# Designing a nanobody against a CsbD family protein

The target is a CsbD family protein from Hyphomicrobiales: MDWNRVEGNWKQIKGKVKEQWGRLTDDDLDVIAGKRDQLEGKIQDRYGLEKDRVRTEIDEWYKRQGW

The starting nanobody, numbered sequentially along its chain: QVQLVESGGGLVQAGGSLRLSCAVSGRTSIVKNVGWFRQAPGKEREFVAGILLEIGETYVADSAKGRFTISRDNAKNSVYLQMDSLKPEDTALYYCAASRAMLDLGQAKPSLFNYWGQGTQVTVSS

Predicted structure:
């Protein structure tokens, strides 16, 4: 996984993040700013998922993107 | 690929009950949401109820709140819609639908769902 690609392209990628996690608000996406720890925290907050489960969901989503 | 098969529709008198089933098969691990939609003649397809499978959270549309309940059986890869206190206005073709996204079910609409069943007819007579 190369999260630097997400961080460096956040403006182009945040729409795909919003599609996958529909409870994230536009303000959430601004706070995240492509940072993995921030994305994890916002998903955890919005869905009530444990951190390890959130990391798994993000890893699976990243793999589906084909980056 | 994901397949959805609805069952349990039929004819029932007003005040009666029906239980719809949606069997989910194929690559079930990618399914994050299952929902029920309905479409009456001359009307748009409307969201009825949904479940976010990862956390078990459910949402029921206002028109069905207090009367319909959505649940799941993970062992059978199935989702159920229990419909109680049925009214003639509940008459519609009911569709099961699935999404690969973790949706906000309070804003569910047909375009957010990737996979659809063929539908099962529910007819409520007065």
């Amino acid at each position: 996984m190369d999260w630097n690609r997400v961080e460096g392209n956040w403006k182009q990628i945040k729409g795909k993040v919003k599609e996958q996690w529909g409870r994230l608000t536009d303000d959430d996406l601004d706070v995240i700013a492509g940072k993995r720890d921030q994305l994890e925290g916002k998903i955890q907050d919005r869905y009530g998922l444990e951190k390890d489960r959130v990391r798994t969901e993000i890893d699976e989503w990243y793999k589906r993107q084909g980056w | 690929q994901v397949q959805l098969v609805e069952s349990g529709g039929g004819l029932v008198q007003a005040g009666g009950s029906l239980r719809l089933s949606c069997a989910v098969s194929g690559r079930t691990s990618i399914v994050k949401n299952v929902g029920w939609f309905r479409q009456a003649p001359g009307k748009e397809r409307e969201f009825v109820a949904g479940i976010l499978l990862e956390i078990g959270e459910t949402y029921v549309a206002d028109s069905a709140k207090g009367r319909f309940t959505i649940s799941r059986d993970n062992a059978k890869n199935s989702v159920y819609l229990q419909m109680d206190s049925l009214k003639p206005e509940d008459t519609a073709l009911y569709y099961c639908a699935a999404s690969r996204a973790m949706l906000d079910l309070g804003q569910a609409k047909p375009s957010l769902f990737n996979y659809w069943g063929q539908g099962t007819q529910v007819t409520v007579s007065s």

All structures and binding outcomes below are computed predictions, not measurements.

## 1. p.Glu54Ala

The swap p.Glu54Ala, in CDR2 of the starting design, is predicted to be beneficial. Glu54 lies against target Leu49 and forms a salt bridge with target Arg53, but also sits near the negative target Glu57. Alanine only grazes Leu49 and Arg53, and binder Lys32 is no longer close to the positive Arg53. Relief of these repulsions may outweigh the lost bridge. This candidate becomes the reference, the design on which further swaps are made and judged.

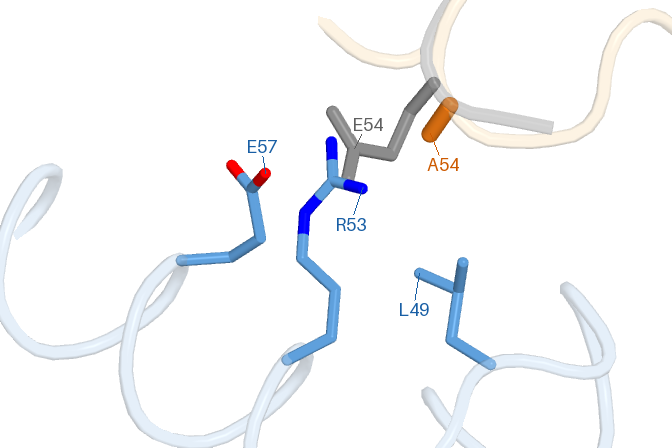
Binder p.Glu54Ala, with the old side chain gray, the new one orange, and target Leu49, Arg53 and Glu57 blue. Throughout, dashed lines are the polar contacts of just the one model drawn; the text follows the consensus of the predictions, so the two can differ.

## 2. p.Ala101Ser

In CDR3, p.Ala101Ser is predicted to be neutral. Serine keeps alanine's packing against target Gln20 and adds a hydrogen bond to the backbone of target Glu19. That bond may only repay the cost of taking a hydroxyl out of water. The reference stays.

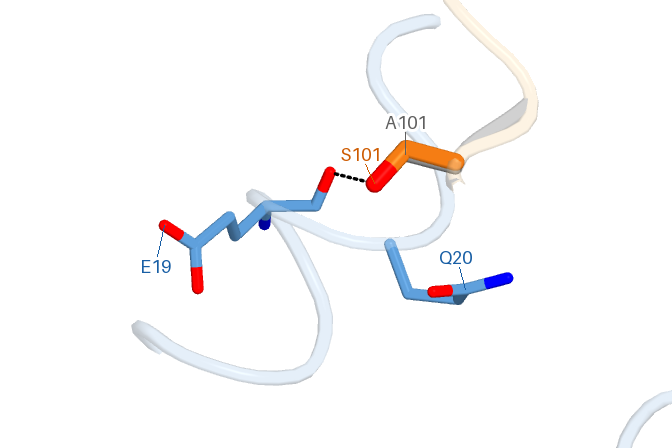
Binder p.Ala101Ser beside target Glu19 and Gln20.

## 3. p.Lys32Tyr, p.Leu103Gln, p.Asp104Ile

Combining p.Lys32Tyr in CDR1 with p.Leu103Gln and p.Asp104Ile in CDR3 gives a large predicted loss. In the reference, Lys32 forms salt bridges with target Glu57 and Glu60, Leu103 brushes target Arg23 and Tyr47, and Asp104 rests on that arginine. The candidate cannot be placed reliably on the target, so its contacts are unknown. Losing the lysine's charge is one plausible cause.

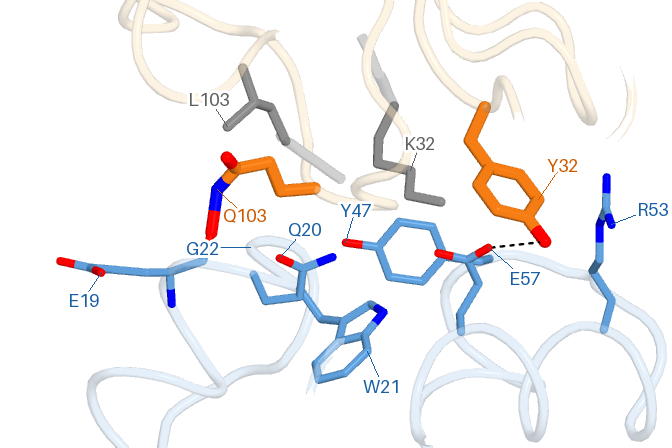
Binder p.Lys32Tyr and p.Leu103Gln, with target residues including Gln20, Tyr47 and Glu57.

## 4. p.Leu52Phe, p.Arg100Tyr, p.Met102Ser

Together, p.Leu52Phe in CDR2 and p.Arg100Tyr and p.Met102Ser in CDR3 are strongly disfavored by the calculation. Phe52 keeps leucine's contact with target Tyr47 and also reaches target Arg23, while positions 100 and 102 retain their backbone hydrogen bonds. Ser102 gives up methionine's packing against target Trp21 and hydrogen-bonds to target Glu57, which loses its salt bridge with binder Lys32. Either loss could matter, but no swap is isolated.

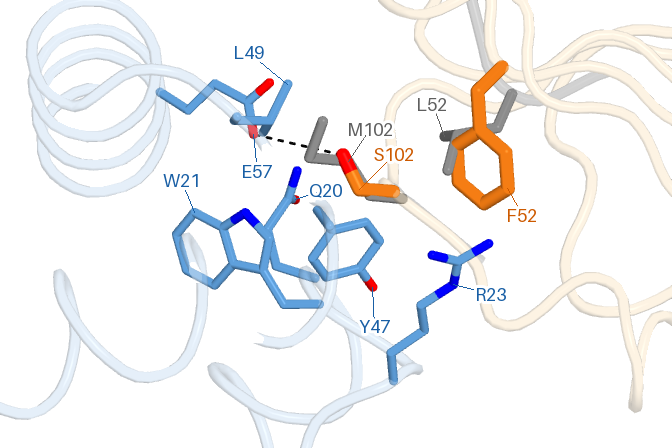
Binder p.Met102Ser and p.Leu52Phe near target Trp21, Arg23, Tyr47 and Glu57.

## 5. p.Ser29Asp, p.Met102Phe, p.Leu103Tyr

The candidate carrying p.Ser29Asp in CDR1, p.Met102Phe and p.Leu103Tyr is predicted to be strongly deleterious. Ser29 hardly meets target Glu60, and aspartate puts a like charge beside it. Phe102 preserves methionine's contacts, whereas Tyr103 skims target Gly22 instead of Arg23 and Tyr47. Binder Lys32 also approaches target Arg53 again. Repulsion and the removal of Leu103 are both possible causes.

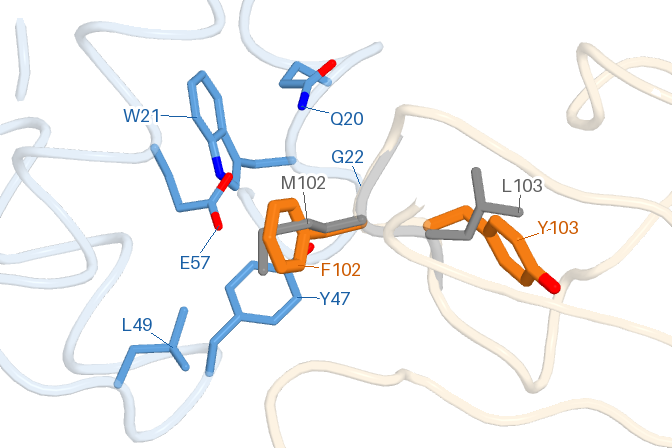
Binder p.Met102Phe and p.Leu103Tyr with target Trp21, Gly22, Tyr47 and their neighbors.

## 6. p.Arg100Glu

With p.Arg100Glu, predicted binding is essentially unchanged. Both residues hydrogen-bond to target Gln20 through their backbone, which probably explains why reversing the side chain's charge is tolerated. The swap is not kept.

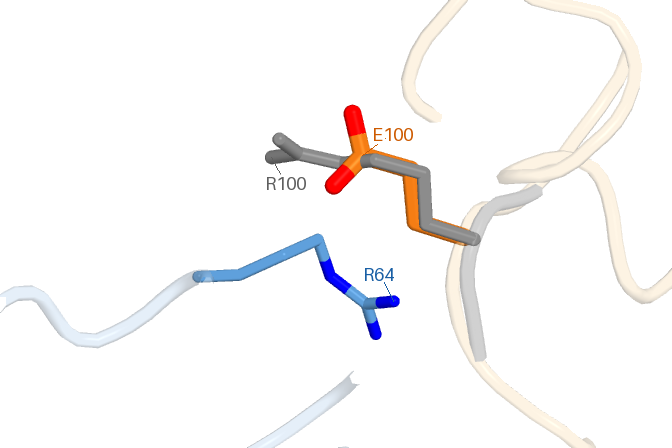
Binder p.Arg100Glu with target Arg64.

## 7. p.Lys32Asn, p.Glu57Gln, p.Ala101Asn

The swaps p.Lys32Asn, p.Glu57Gln and p.Ala101Asn, one in each CDR, bring a large predicted loss. They remove the charges that pair binder Lys32 with target Glu57 and Glu60, and binder Glu57 with target Arg23. They also enlarge the residue lying against target Gln20. Any of these could be responsible, and no trustworthy bound arrangement emerges to show new contacts.

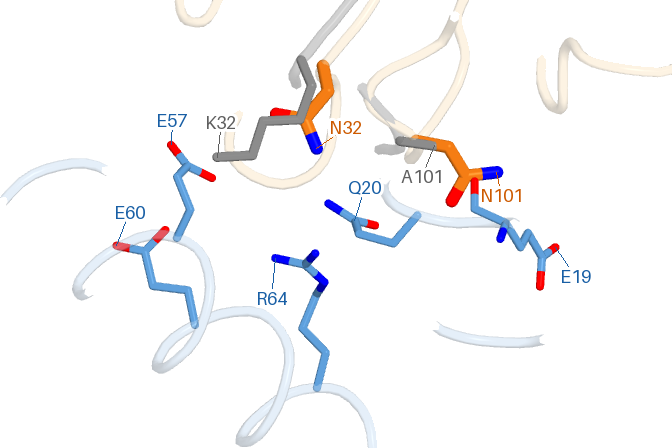
Binder p.Lys32Asn and p.Ala101Asn near target Glu19, Gln20, Glu57 and Glu60.

## 8. p.Leu103Glu

On its own, p.Leu103Glu is strongly disfavored by the calculation. Leucine only brushes target Arg23 and Tyr47, and glutamate makes no lasting contact, so the contacts do not explain the size of the effect. Leucine may support the shape of CDR3, which would also fit candidates 3 and 5.

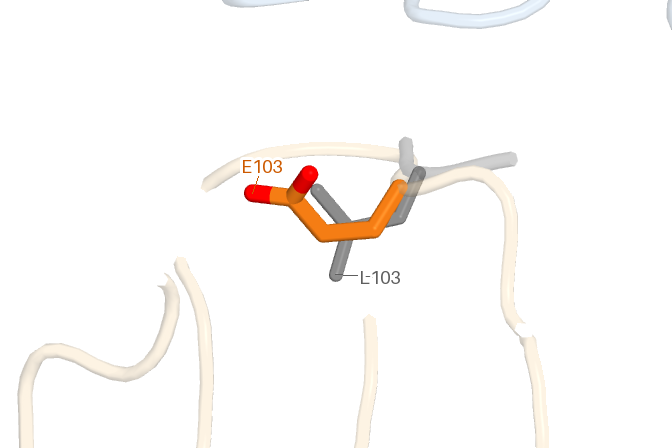
Close-up of binder p.Leu103Glu.

## 9. p.Ser29Asp, p.Ala54Val, p.Leu103Phe

Making p.Ser29Asp, p.Ala54Val and p.Leu103Phe at once produces a large predicted loss. Position 29 remains marginal to target Glu60, and Val54 packs more fully than alanine against target Leu49 and Arg53. Phe103 shifts its light contacts to target Gln20 and Gly22, and binder Met102 loses its backbone hydrogen bond with Gly22. This again suggests, without proving, that replacing Leu103 disturbs the loop.

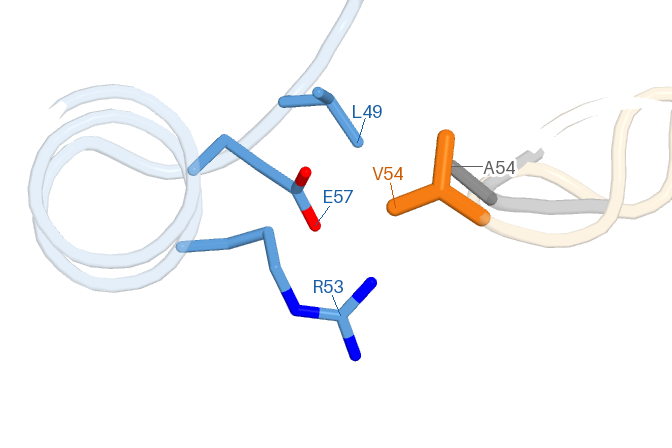
Binder p.Ala54Val beside target Leu49, Arg53 and Glu57.

## 10. p.Arg100Glu, p.Ala101Ser, p.Ala108Leu

The CDR3 swaps p.Arg100Glu, p.Ala101Ser and p.Ala108Leu yield a predicted gain. Glu100 keeps the backbone bond to target Gln20 and now forms a salt bridge with target Arg64, while Ser101 bonds to the backbone of target Glu19. Binder Ile30 also settles against Arg64, and binder Asp104 against target Gly22.

Position 108 has no stable target contact before or after. Since the other two swaps are each neutral alone, Leu108 may act indirectly, or the swaps may cooperate. All three enter the new reference.

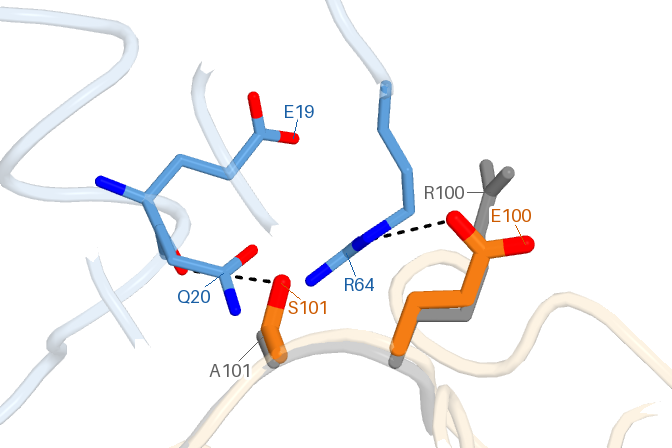
Binder p.Arg100Glu and p.Ala101Ser with target Glu19, Gln20 and Arg64.

## 11. p.Ser101Thr

The swap p.Ser101Thr is predicted to be strongly deleterious. Threonine lies against target Glu19 and Gln20 but lacks serine's hydrogen bond, and binder Asp104 loses its contact with target Gly22. Alanine also lacks that bond yet matches serine in candidate 2, so crowding by the branched side chain is the likelier explanation.

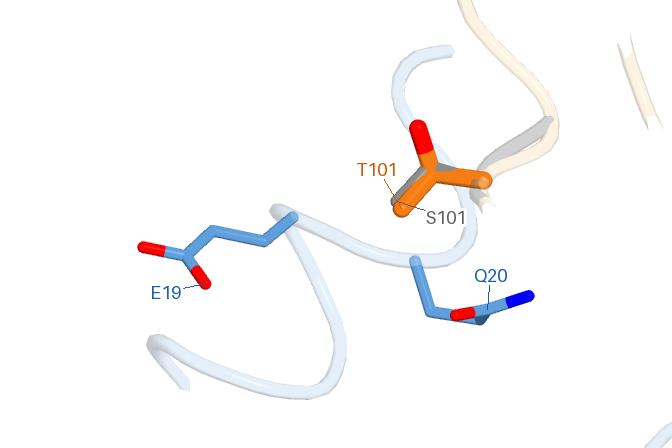
Binder p.Ser101Thr beside target Glu19 and Gln20.

## 12. p.Ile30Leu, p.Ala54Ser, p.Asp104Asn

For p.Ile30Leu in CDR1 with p.Ala54Ser and p.Asp104Asn, the result is a large predicted loss. Leu30 still meets target Arg64, Ser54 still grazes target Leu49 and Arg53, and Asn104 still rests on target Gly22 and Arg23. Binder Leu112 even gains contact with target Glu19. The contacts do not account for the outcome, although removing a negative charge beside Arg23 could contribute.

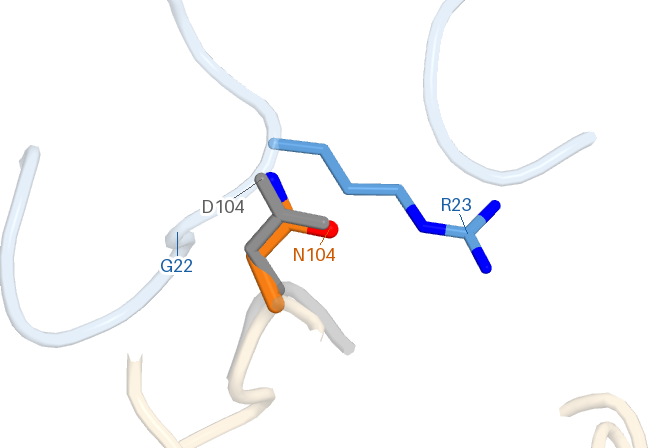
Binder p.Asp104Asn with target Gly22 and Arg23.

## 13. p.Ser29Asn

The swap p.Ser29Asn is predicted to be neutral. Both residues are polar and uncharged and scarcely reach target Glu60, so there is probably little to gain or lose. The reference keeps serine.

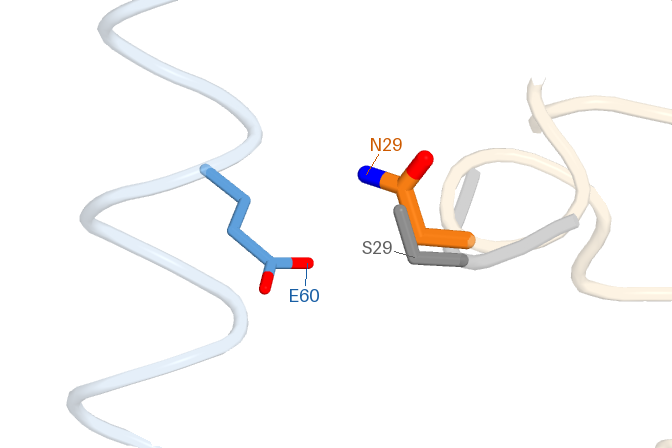
Binder p.Ser29Asn near target Glu60.

## 14. p.Arg27Glu, p.Ile30Thr, p.Leu112Ile

Joining p.Arg27Glu and p.Ile30Thr in CDR1 with p.Leu112Ile in CDR3 is disfavored by the calculation. Target Arg64 loses both a faint contact with Arg27 and the packing of Ile30, while position 112 has no steady partner in either design. The smaller, polar threonine may be less able to cover the arginine's hydrocarbon stem, though its effect is not isolated.

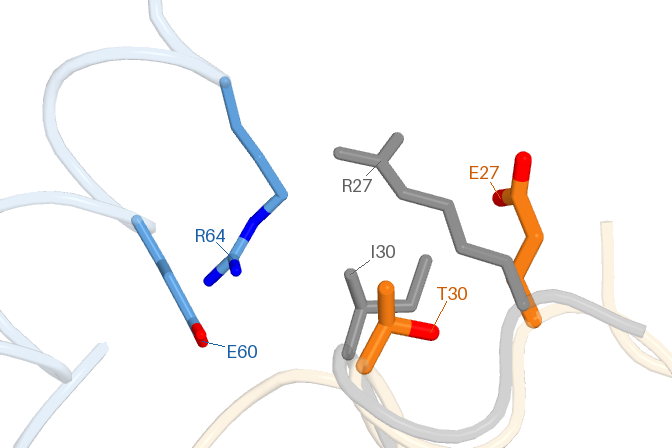
Binder p.Ile30Thr and p.Arg27Glu with target Glu60 and Arg64.

## 15. p.Ser101Ile

With p.Ser101Ile comes a large predicted loss. Isoleucine contacts target Glu19 and Gln20 but has no hydroxyl to bond with, and binder Ile30 loses its packing against target Arg64. Like threonine, isoleucine branches next to the backbone, strengthening the inference that space here is tight.

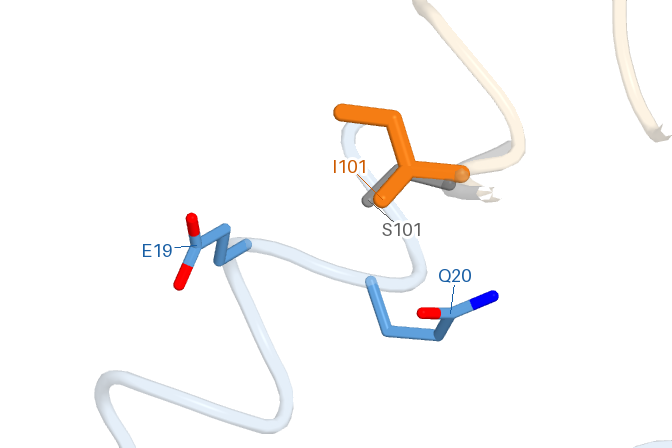
Binder p.Ser101Ile beside target Glu19 and Gln20.

## 16. p.Leu112Arg

The swap p.Leu112Arg is favored by the calculation. Where leucine has no persistent target contact, arginine hydrogen-bonds to the backbone of target Glu19. Its long side chain, tipped with hydrogen-bond donors, seems well suited to spanning the gap. This candidate becomes the reference.

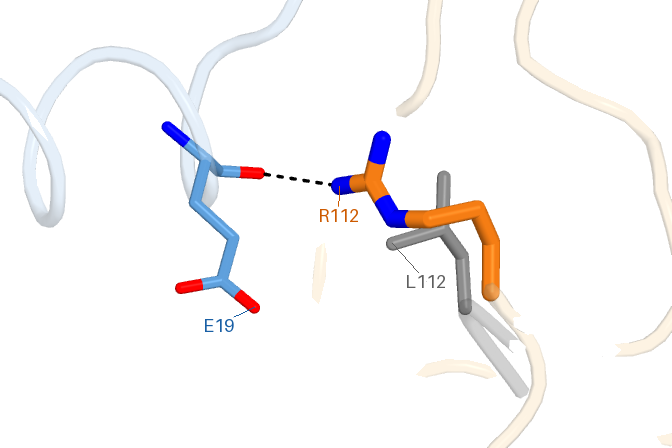
Binder p.Leu112Arg with target Glu19.

## 17. p.Ile30Ser, p.Ala54Glu, p.Met102Phe

The combination of p.Ile30Ser, p.Ala54Glu and p.Met102Phe is predicted to be deleterious. Ser30 gives up the contact with target Arg64. Glu54 keeps the packing that alanine now makes with target Leu49 and restores the salt bridge to target Arg53. Phe102 retains methionine's contacts and adds target Glu57. Elsewhere, binder Ile55 leaves Leu49 and binder Tyr59 loses a hydrogen bond to target Arg23. The losses appear to outweigh the additions, but cannot be assigned to one swap.

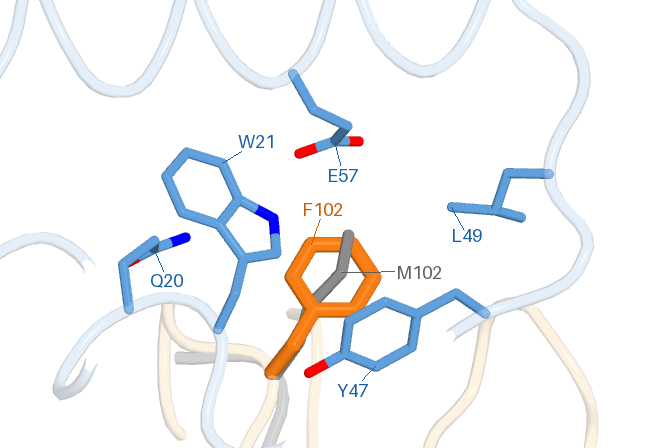
Binder p.Met102Phe among target Gln20, Trp21, Tyr47, Leu49 and Glu57.

## 18. p.Arg27Phe, p.Glu57Asp, p.Asp104Phe

Together, p.Arg27Phe, p.Glu57Asp and p.Asp104Phe are strongly disfavored by the calculation. Arg27 only skims target Arg64, but binder Glu57 and Asp104 both engage target Arg23. Shortening one acid and replacing the other with a bulky ring may spoil that site. This is tentative, because the candidate's position on the target is uncertain.

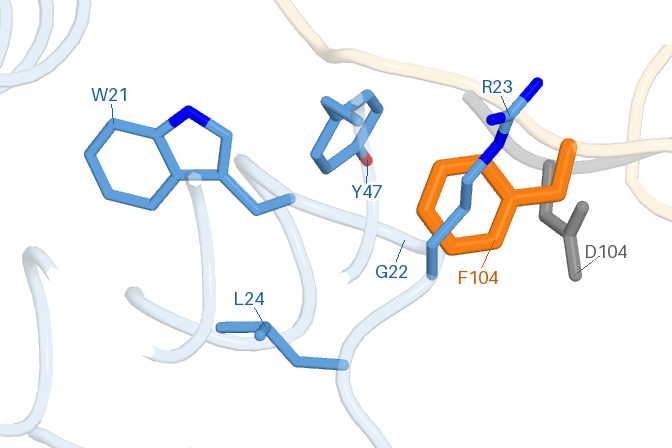
Binder p.Asp104Phe, laid onto the reference's pose, with target Trp21, Gly22, Arg23, Leu24 and Tyr47.

## The resulting design

Candidate 16 is the best overall, with a large predicted gain over the start. It carries p.Glu54Ala, p.Arg100Glu, p.Ala101Ser, p.Ala108Leu and p.Leu112Arg.

Its sequence: QVQLVESGGGLVQAGGSLRLSCAVSGRTSIVKNVGWFRQAPGKEREFVAGILLAIGETYVADSAKGRFTISRDNAKNSVYLQMDSLKPEDTALYYCAASESMLDLGQLKPSRFNYWGQGTQVTVSS

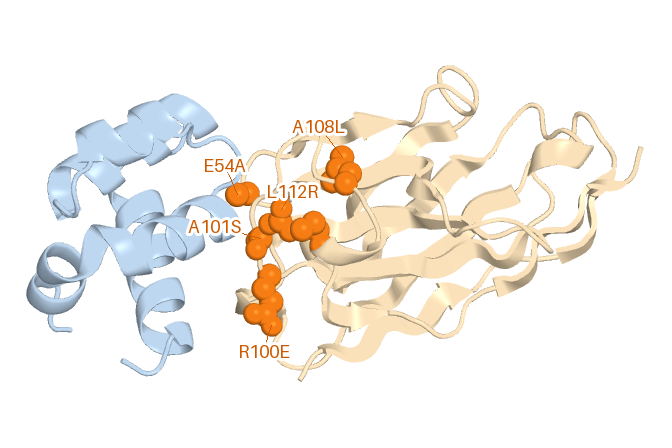
The whole final complex, with the target pale blue, the binder pale orange and side chains that differ from the start as orange spheres.

## What this target wants from a binder

The predictions favor a CDR3 that hydrogen-bonds along target Glu19 to Gly22. Binder Met102 pairs its backbone with that stretch and lays a hydrophobic side chain against target Trp21 and Tyr47. A small, unbranched Ser101 and a long Arg112 both reach the backbone of Glu19. Leucine is favored at 103 despite its sparse contacts.

Around this core, the favored design matches charges: binder Lys32 with target Glu57 and Glu60, binder Glu57 and Asp104 with target Arg23, and binder Glu100 with target Arg64. Nonpolar binder residues add packing, with Ile30 on target Arg64, Leu52 on target Tyr47, and Ala54 and Ile55 on target Leu49. Most of these outer preferences rest on modelled contacts and combined swaps, so they are less certain.

The predictions argue against branching at binder position 101 and against glutamate at 54 or 103. More tentatively, they discourage small polar residues at 30 or 102 and removal of the charges at 32, 57 or 104.